# Shaping a minibinder for a phage tail terminator-like protein

A tryptophan on a loop is the landmark of this site on a phage tail terminator-like protein from *Bilophila wadsworthia*. The binder is a helical protein of 93 residues. All structures and outcomes here are computed, and none has been tested in the laboratory.

Target: MSKQADYIAECLVKAYLDGGFNLPTAYENWAFSKPGPDEPWAALFLLPDKPRPVTLGPHGEDEHRGILQVDLHYPLNSGTAGINAKYNELASWFTAGRRFIHNGTGVSVRSCGRGRGREDDGWWTVPVSINWYSKLHRGV

Starting binder: GESASSLEALIALSIARNIYLIAARKYRKTGSKKAVKKEFKKLAKANKKQVLLAMKSPFAKRLKKWIKKQKDGVSASLKKFILRLFKEFAKSQ

Folding the sequences together gives this model.
């Protein structure tokens, strides 16, 4: 068991919380009570990719990587200024090259971008993708 | 702390923050502490495990600090009221 890999997930959630986005936030496989239709909210998804070796041998390093996805949900028929401003907050916080450190483990942002807005279940929804990476000592 | 326990605690803290945000918005809409208390009870019951975890040391202190820092148009008195609701809920369990 590698505590460093577990620390990556903690680091990303802590970084999101420290960003101060002030949206009620849903997490995978946890109960969530959506706010009323005139209130924005977010959903967070941790999407790890498989590690790849950076160096060889049992004491080398692997690059862990993945996406922290933040789905922004804003009231329908209210234009896009609010959701766009929130995306800009996320992109400014998760700027390329920024490094977050938690319990000695560093996670770096490779990029932050967004997809197309669309209606989803009564909300105007914009998916935000934060591509992250972390080089960790290969565990035994 | 331990990674699995620590992740669950961070998520529980976030869920407690959700409850605060929704409760504070309820006050801004209604001006009513009664409406806030009703909304809080509904949300806390739906998220009992997470609220109890967030109210354990040291996470309770972190939640309190975060609530005090919010620039959300509600008074310090209302923030203290909501904090008391968290404490009363946790004690009643």

Each design mutates the incumbent, the best binder so far, and is compared with it.

## 1. E2D and I15V

The binder's Glu2, in a loop, has no steady contact, while Ile15, on its first helix, rests against the target's Trp30. Do E2D and I15V make the binder less sticky?

Yes, it is predicted to be less sticky, so the incumbent stays. Neither new residue holds a contact, and the binder's Ile22 leaves the target's Pro24. Thinner packing may contribute, but the cause is uncertain.

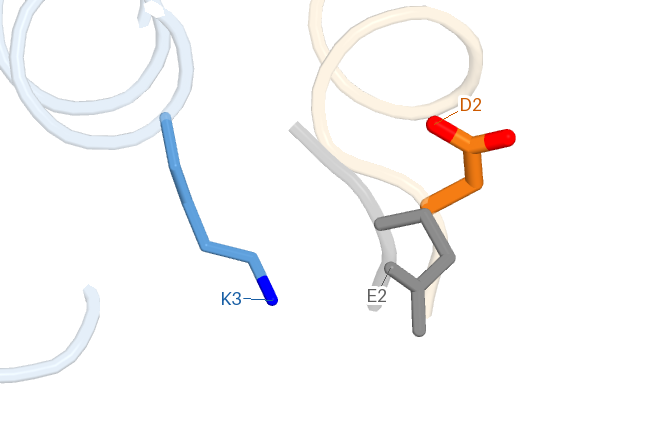
E2D near the target's Lys3, with the old side chain gray, the new one orange and target residues blue. Throughout, dashed lines are the polar contacts of just the one model drawn; some don't hold up in repeat predictions, and the text doesn't count them.

## 2. L10M and L21I

On the first helix, Leu10 meets the target's Glu10 and Leu17, and Leu21 lies along its Asn22, Leu23 and Pro24. Do L10M and L21I weaken the interaction?

Yes, the modelled interaction weakens, and both are dropped. Ile21 keeps the same partners, but Met10 trades the target's Leu17 for Lys14, perhaps giving up useful hydrophobic packing.

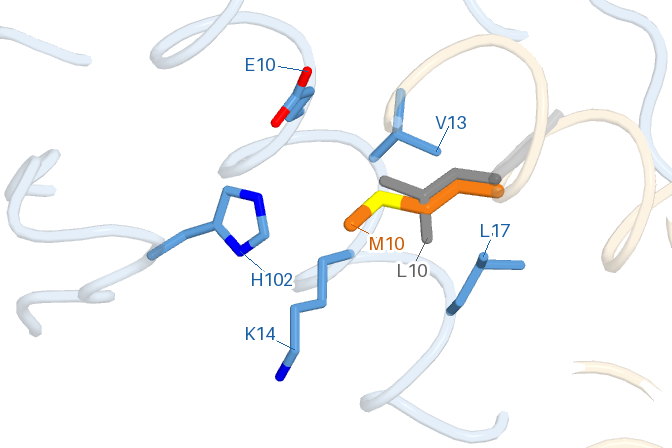
L10M with the target's Glu10, Val13, Lys14, Leu17 and His102.

## 3. R17K and Q50R

The binder's Arg17 hydrogen-bonds to the backbone of the target's Leu17, and Gln50, on the second helix, leans on Trp30. Do R17K and Q50R strengthen the hold?

No, predicted binding gets much weaker, and the incumbent stands. The binder finds no reliable placement, leaving no contacts to explain the result.

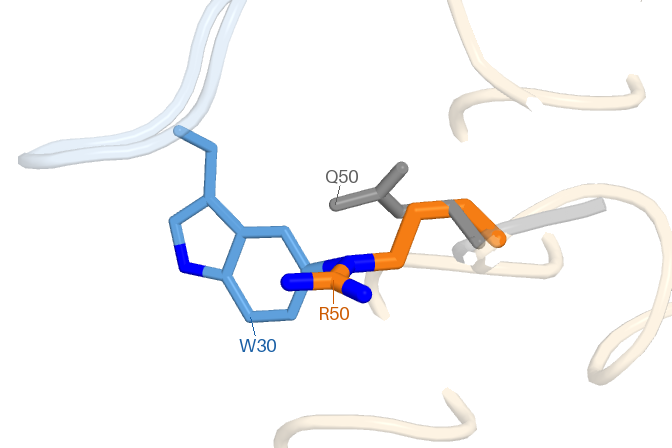
Q50R beside the target's Trp30.

## 4. S14N and A46K

Ser14, on the first helix, nestles against the target's Leu17 and Tyr27 and hydrogen-bonds to the tyrosine. Ala46, on the second, grazes the target's Ala31 and Ser33. With S14N and A46K, is the binder less sticky?

Yes, far less sticky in the prediction, so the pair is discarded. Lys46 bonds to Ser33, but Asn14 abandons Tyr27 for the target's Thr25 backbone, and the binder's Lys29 loses its salt bridge to Glu39. Asparagine may be too large for serine's niche.

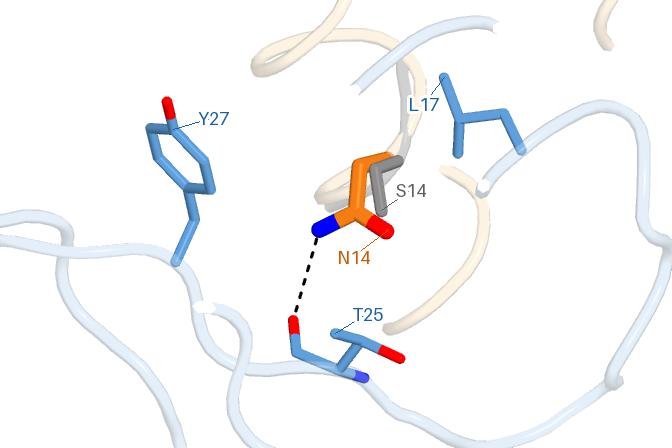
S14N with the target's Leu17, Thr25 and Tyr27.

## 5. R25L and A46K

Arg25, on the first helix, forms a salt bridge with the target's Glu39, and Ala46 skims Ala31 and Ser33. Do R25L and A46K weaken the interaction?

No, the computed interaction tightens, and this becomes the incumbent. Leu25 still lies against Glu39, and Lys46 reaches far enough to hydrogen-bond to Ser33, although the binder's Ile22 leaves Pro24. The salt bridge seems dispensable, and Asn14 now looks the likelier problem in design 4.

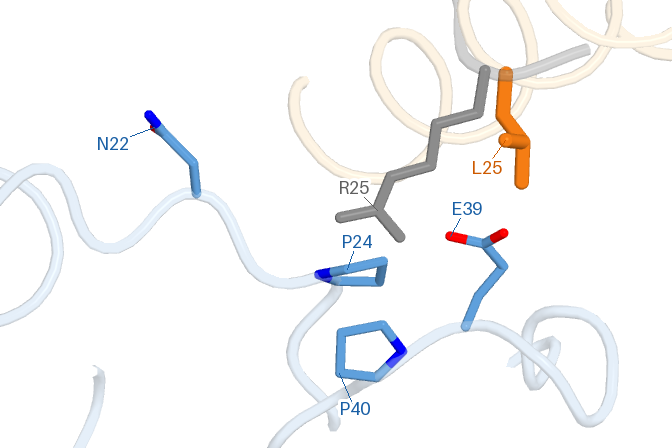
R25L with the target's Asn22, Pro24, Glu39 and Pro40.

## 6. I15S and K68D

The binder's Ile15 now only brushes Trp30, and Lys68, on the third helix, has no lasting contact. Do I15S and K68D strengthen the hold?

Yes, predicted binding strengthens, and both are carried forward. Neither new residue steadily touches the target, so the effect is probably indirect. The binder's Ile22 gains the target's Pro35, Lys46 bonds to the Phe32 backbone and Asn47 meets Ala31, while Arg17 loses its hydrogen bond.

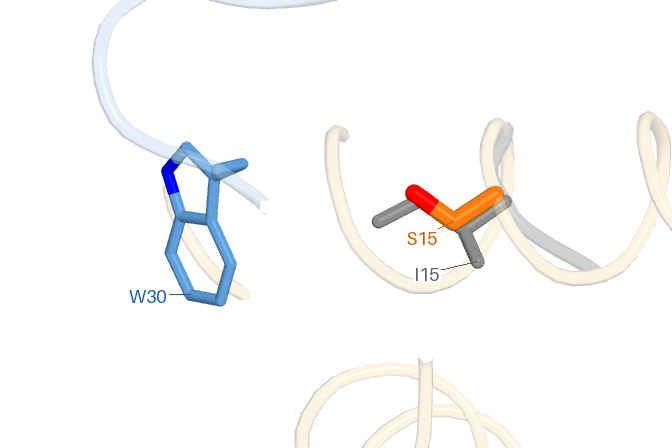
I15S near the target's Trp30.

## 7. E8N and Q50D

Glu8, on the first helix, and Gln50 both press on the target's Trp30, and Gln50 also bonds to its Ala31 backbone. Do E8N and Q50D make the binder less sticky?

Yes, it is expected to be less sticky, and neither is kept. Both still touch Trp30, and Asp50 hydrogen-bonds to it, but the shorter side chain may not reach Ala31. The contacts gained in design 6 vanish, though the binder's Arg17 recovers its bond.

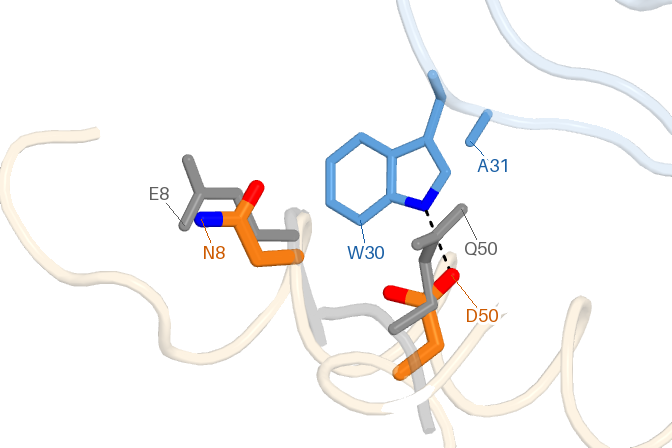
Q50D and E8N with the target's Trp30 and Ala31.

## 8. L7F and L43Y

Leu7, early in the first helix, sits on the target's Ala9, Glu10 and Val13. Leu43, on the second, scarcely reaches its Ser33. Do L7F and L43Y weaken the interaction?

Yes, the modelled interaction weakens sharply, so the incumbent remains. Phe7 adds the target's Leu46, and Tyr43 meets Ser33 and bonds to the Lys34 backbone. Yet the gains of design 6 disappear, suggesting that the bulky rings shift the binder.

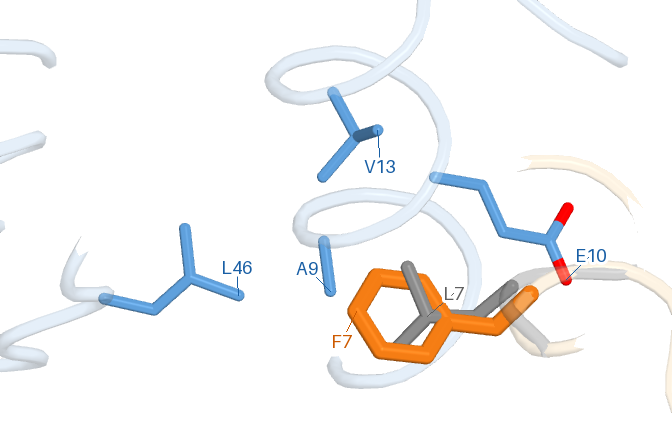
L7F with the target's Ala9, Glu10, Val13 and Leu46.

## 9. L7F and I22V

The binder's Leu7 covers the target's Ala9, Glu10 and Val13, while Ile22, on the same helix, touches Pro35. Do L7F and I22V strengthen the hold?

No, computed binding is much weaker, and both are set aside. Phe7 again reaches the target's Leu46, the shorter Val22 merely grazes Pro24, and the binder's Lys46 and Asn47 lose their contacts. Two large setbacks cast suspicion on Phe7, though it never appears alone.

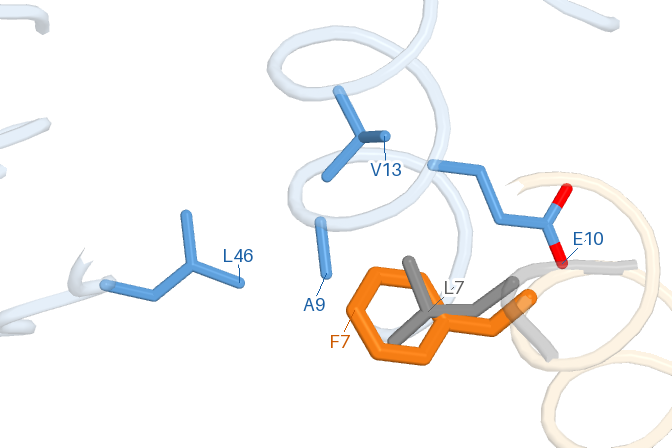
L7F against the target's Ala9, Glu10, Val13 and Leu46.

## 10. R17M and N18F

The binder's Arg17 hardly touches the target's Leu17. Its neighbor Asn18 rests on the target's Pro24 and Thr25, bonding to the latter's backbone. With R17M and N18F, is the binder less sticky?

Yes, far less sticky as predicted, and the incumbent holds. The binder docks differently, with Met17 on Trp30 and Phe18 among target residues including Val13, Tyr16 and Tyr27. Phenylalanine's side chain cannot make asparagine's hydrogen bond, which may have anchored the helix.

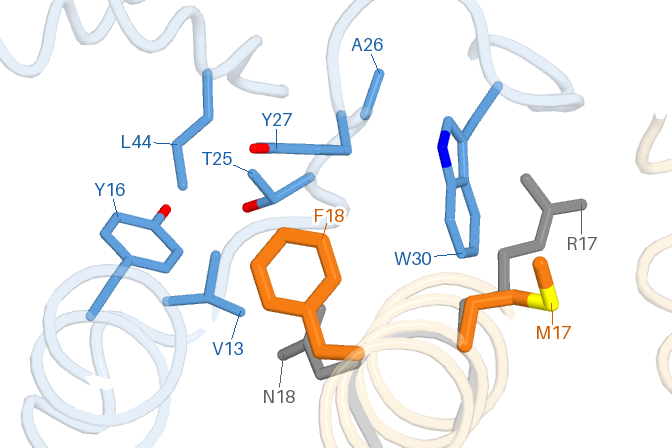
N18F and R17M, with the old binder laid onto the new pose, among target residues including Val13, Tyr16, Thr25, Tyr27 and Trp30.

## 11. R17L and L21Y

The binder's Arg17 skims the target's Leu17, and Leu21 lies against its Asn22 and Pro24. Do R17L and L21Y weaken the interaction?

Yes, the predicted interaction weakens, so neither stays. Position 17 has no steady partner, while Tyr21 bonds to Asn22 and adds Leu23. The binder's Asn47 leaves Ala31, but the contacts offer no clear explanation.

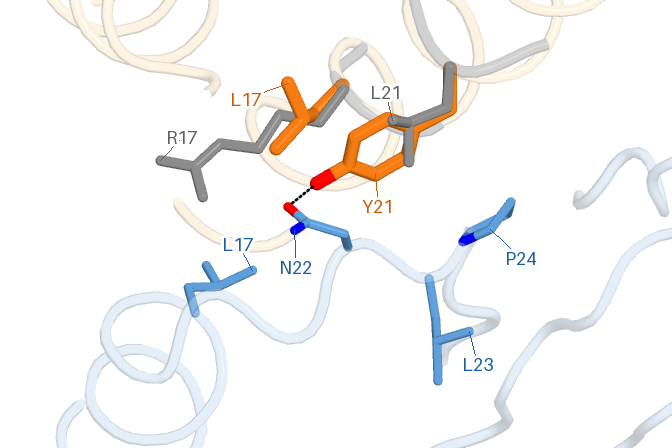
L21Y and R17L with the target's Leu17, Asn22, Leu23 and Pro24.

## 12. E8V and K46R

The binder's Glu8 touches the target's Trp30, and Lys46 bonds to its Phe32 backbone. Do E8V and K46R strengthen the hold?

No, modelled binding stays roughly where it was, and the incumbent is retained. Both contacts survive, although the binder's Asn47 slips off Ala31. Trp30 apparently needs no acid here, and arginine can donate a hydrogen bond as lysine does.

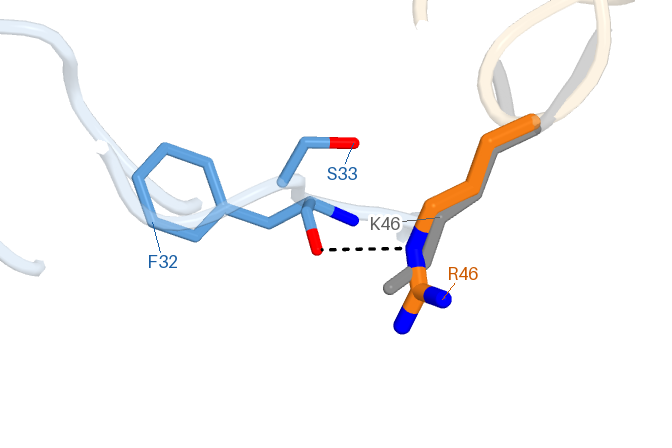
K46R with the target's Phe32 and Ser33.

## 13. S14D and R17S

The binder's Ser14 fits against the target's Leu17 and bonds to Tyr27, while Arg17 makes only glancing contact with that leucine. Do S14D and R17S make the binder less sticky?

Yes, it is computed to be much less sticky, and both are dropped. Ser17 has no steady contact. Asp14 keeps serine's partners, but the binder's Asn18 loses Thr25 and Leu21 loses Asn22. A larger, charged group in this snug spot may disturb the helix's seating.

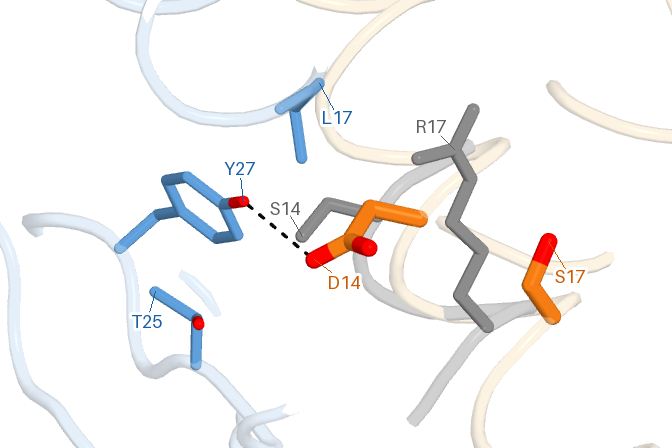
S14D and R17S with the target's Leu17, Thr25 and Tyr27.

## 14. E8K and L25N

The binder's Glu8 lies against the target's Trp30, and Leu25 against its Glu39. Do E8K and L25N weaken the interaction?

No, the predicted interaction tightens, giving a new incumbent. Lys8 stays on Trp30, Asn25 hydrogen-bonds to Glu39, and the binder's Lys29 gains a salt bridge with Asp38. An amide plausibly suits this acidic loop better than leucine, and a cation may suit the aromatic ring, but their shares cannot be separated.

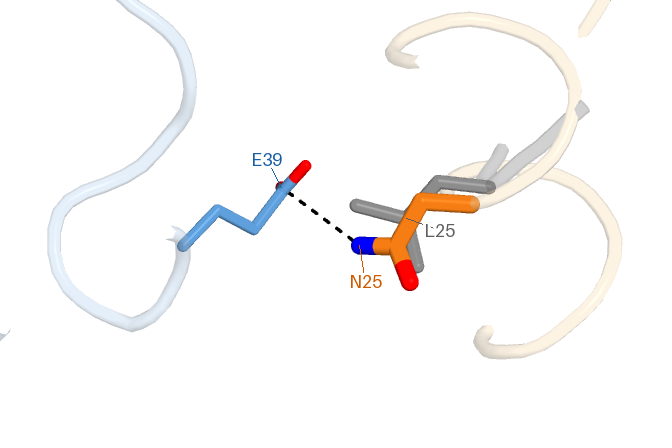
L25N beside the target's Glu39.

## 15. R17N and Q70N

The binder's Arg17 brushes the target's Leu17, and Gln70, in a loop, hydrogen-bonds to the target's Asn22. Do R17N and Q70N strengthen the hold?

No, expected binding is about the same, so the incumbent stays. Asn70 preserves the bond, Asn17 has no lasting partner, and the binder's Trp66 meets the target's Leu17. Arg17 seems to contribute little by now.

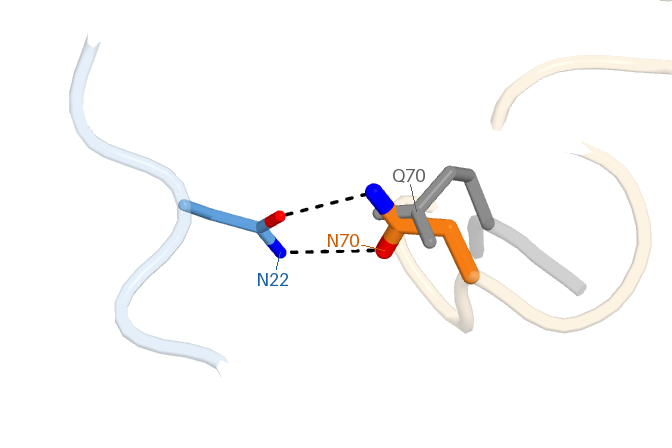
Q70N beside the target's Asn22.

## 16. L7H and K46R

The binder's Leu7 sits on the target's Ala9, Glu10 and Val13, with a backbone hydrogen bond to Glu10. Lys46 now only grazes Ala31, Phe32 and Ser33. With L7H and K46R, is the binder less sticky?

Yes, less sticky in the prediction, and neither is kept. Arg46 is just as peripheral, while His7 keeps the backbone bond but loses Val13. Since design 12 tolerated K46R, a polar ring on this hydrophobic patch is the likelier cause.

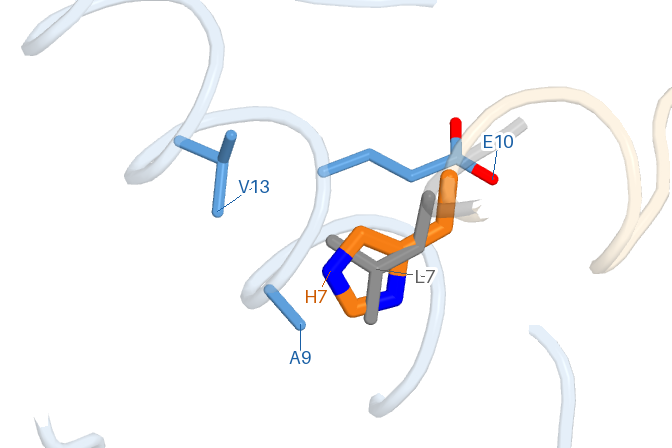
L7H with the target's Ala9, Glu10 and Val13.

## What this target wants

Design 14 is the best overall, with a confidently modelled interface and far better predicted binding than the start. It carries E8K, I15S, R25N, A46K and K68D.

Final binder: GESASSLKALIALSSARNIYLIAANKYRKTGSKKAVKKEFKKLAKKNKKQVLLAMKSPFAKRLKKWIDKQKDGVSASLKKFILRLFKEFAKSQ

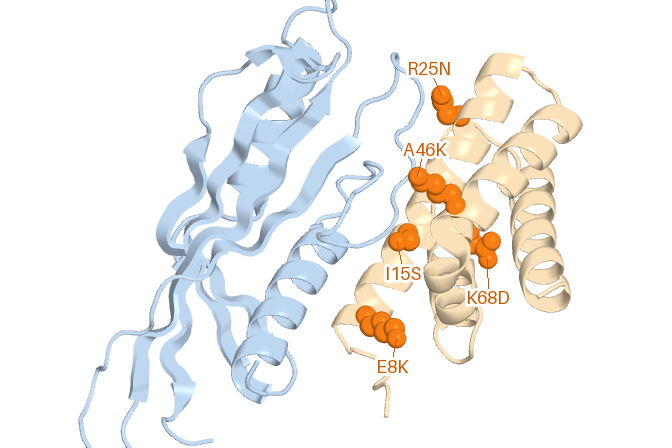
The final complex, with the target pale blue, the binder pale orange and side chains that differ from the start as orange spheres.

The predictions favor a first helix that lays aliphatic side chains along the target: Leu7 and Leu10 over Val13 and its neighbors, Ile11 on Tyr27 and Trp30, and Leu21 and Ile22 around Pro24. Between them, they favor the binder's small Ser14 bonding to Tyr27 and Asn18 bonding to the Thr25 backbone.

The target's acidic Asp38 and Glu39 pair well with the binder's Asn25 and Lys29. Its Trp30 loop is met by Lys8, Asn47 and Gln50, and its Asn22 by an amide at binder position 70. Binder positions 8 and 46, and eventually 17, allow some latitude.

The predictions disfavor rings at binder positions 7, 18 and 21, larger residues at 14 and charges at 50. Because mutations always come in pairs, these warnings are inferences, but together they suggest that preserving the binder's seating matters more than adding local contacts.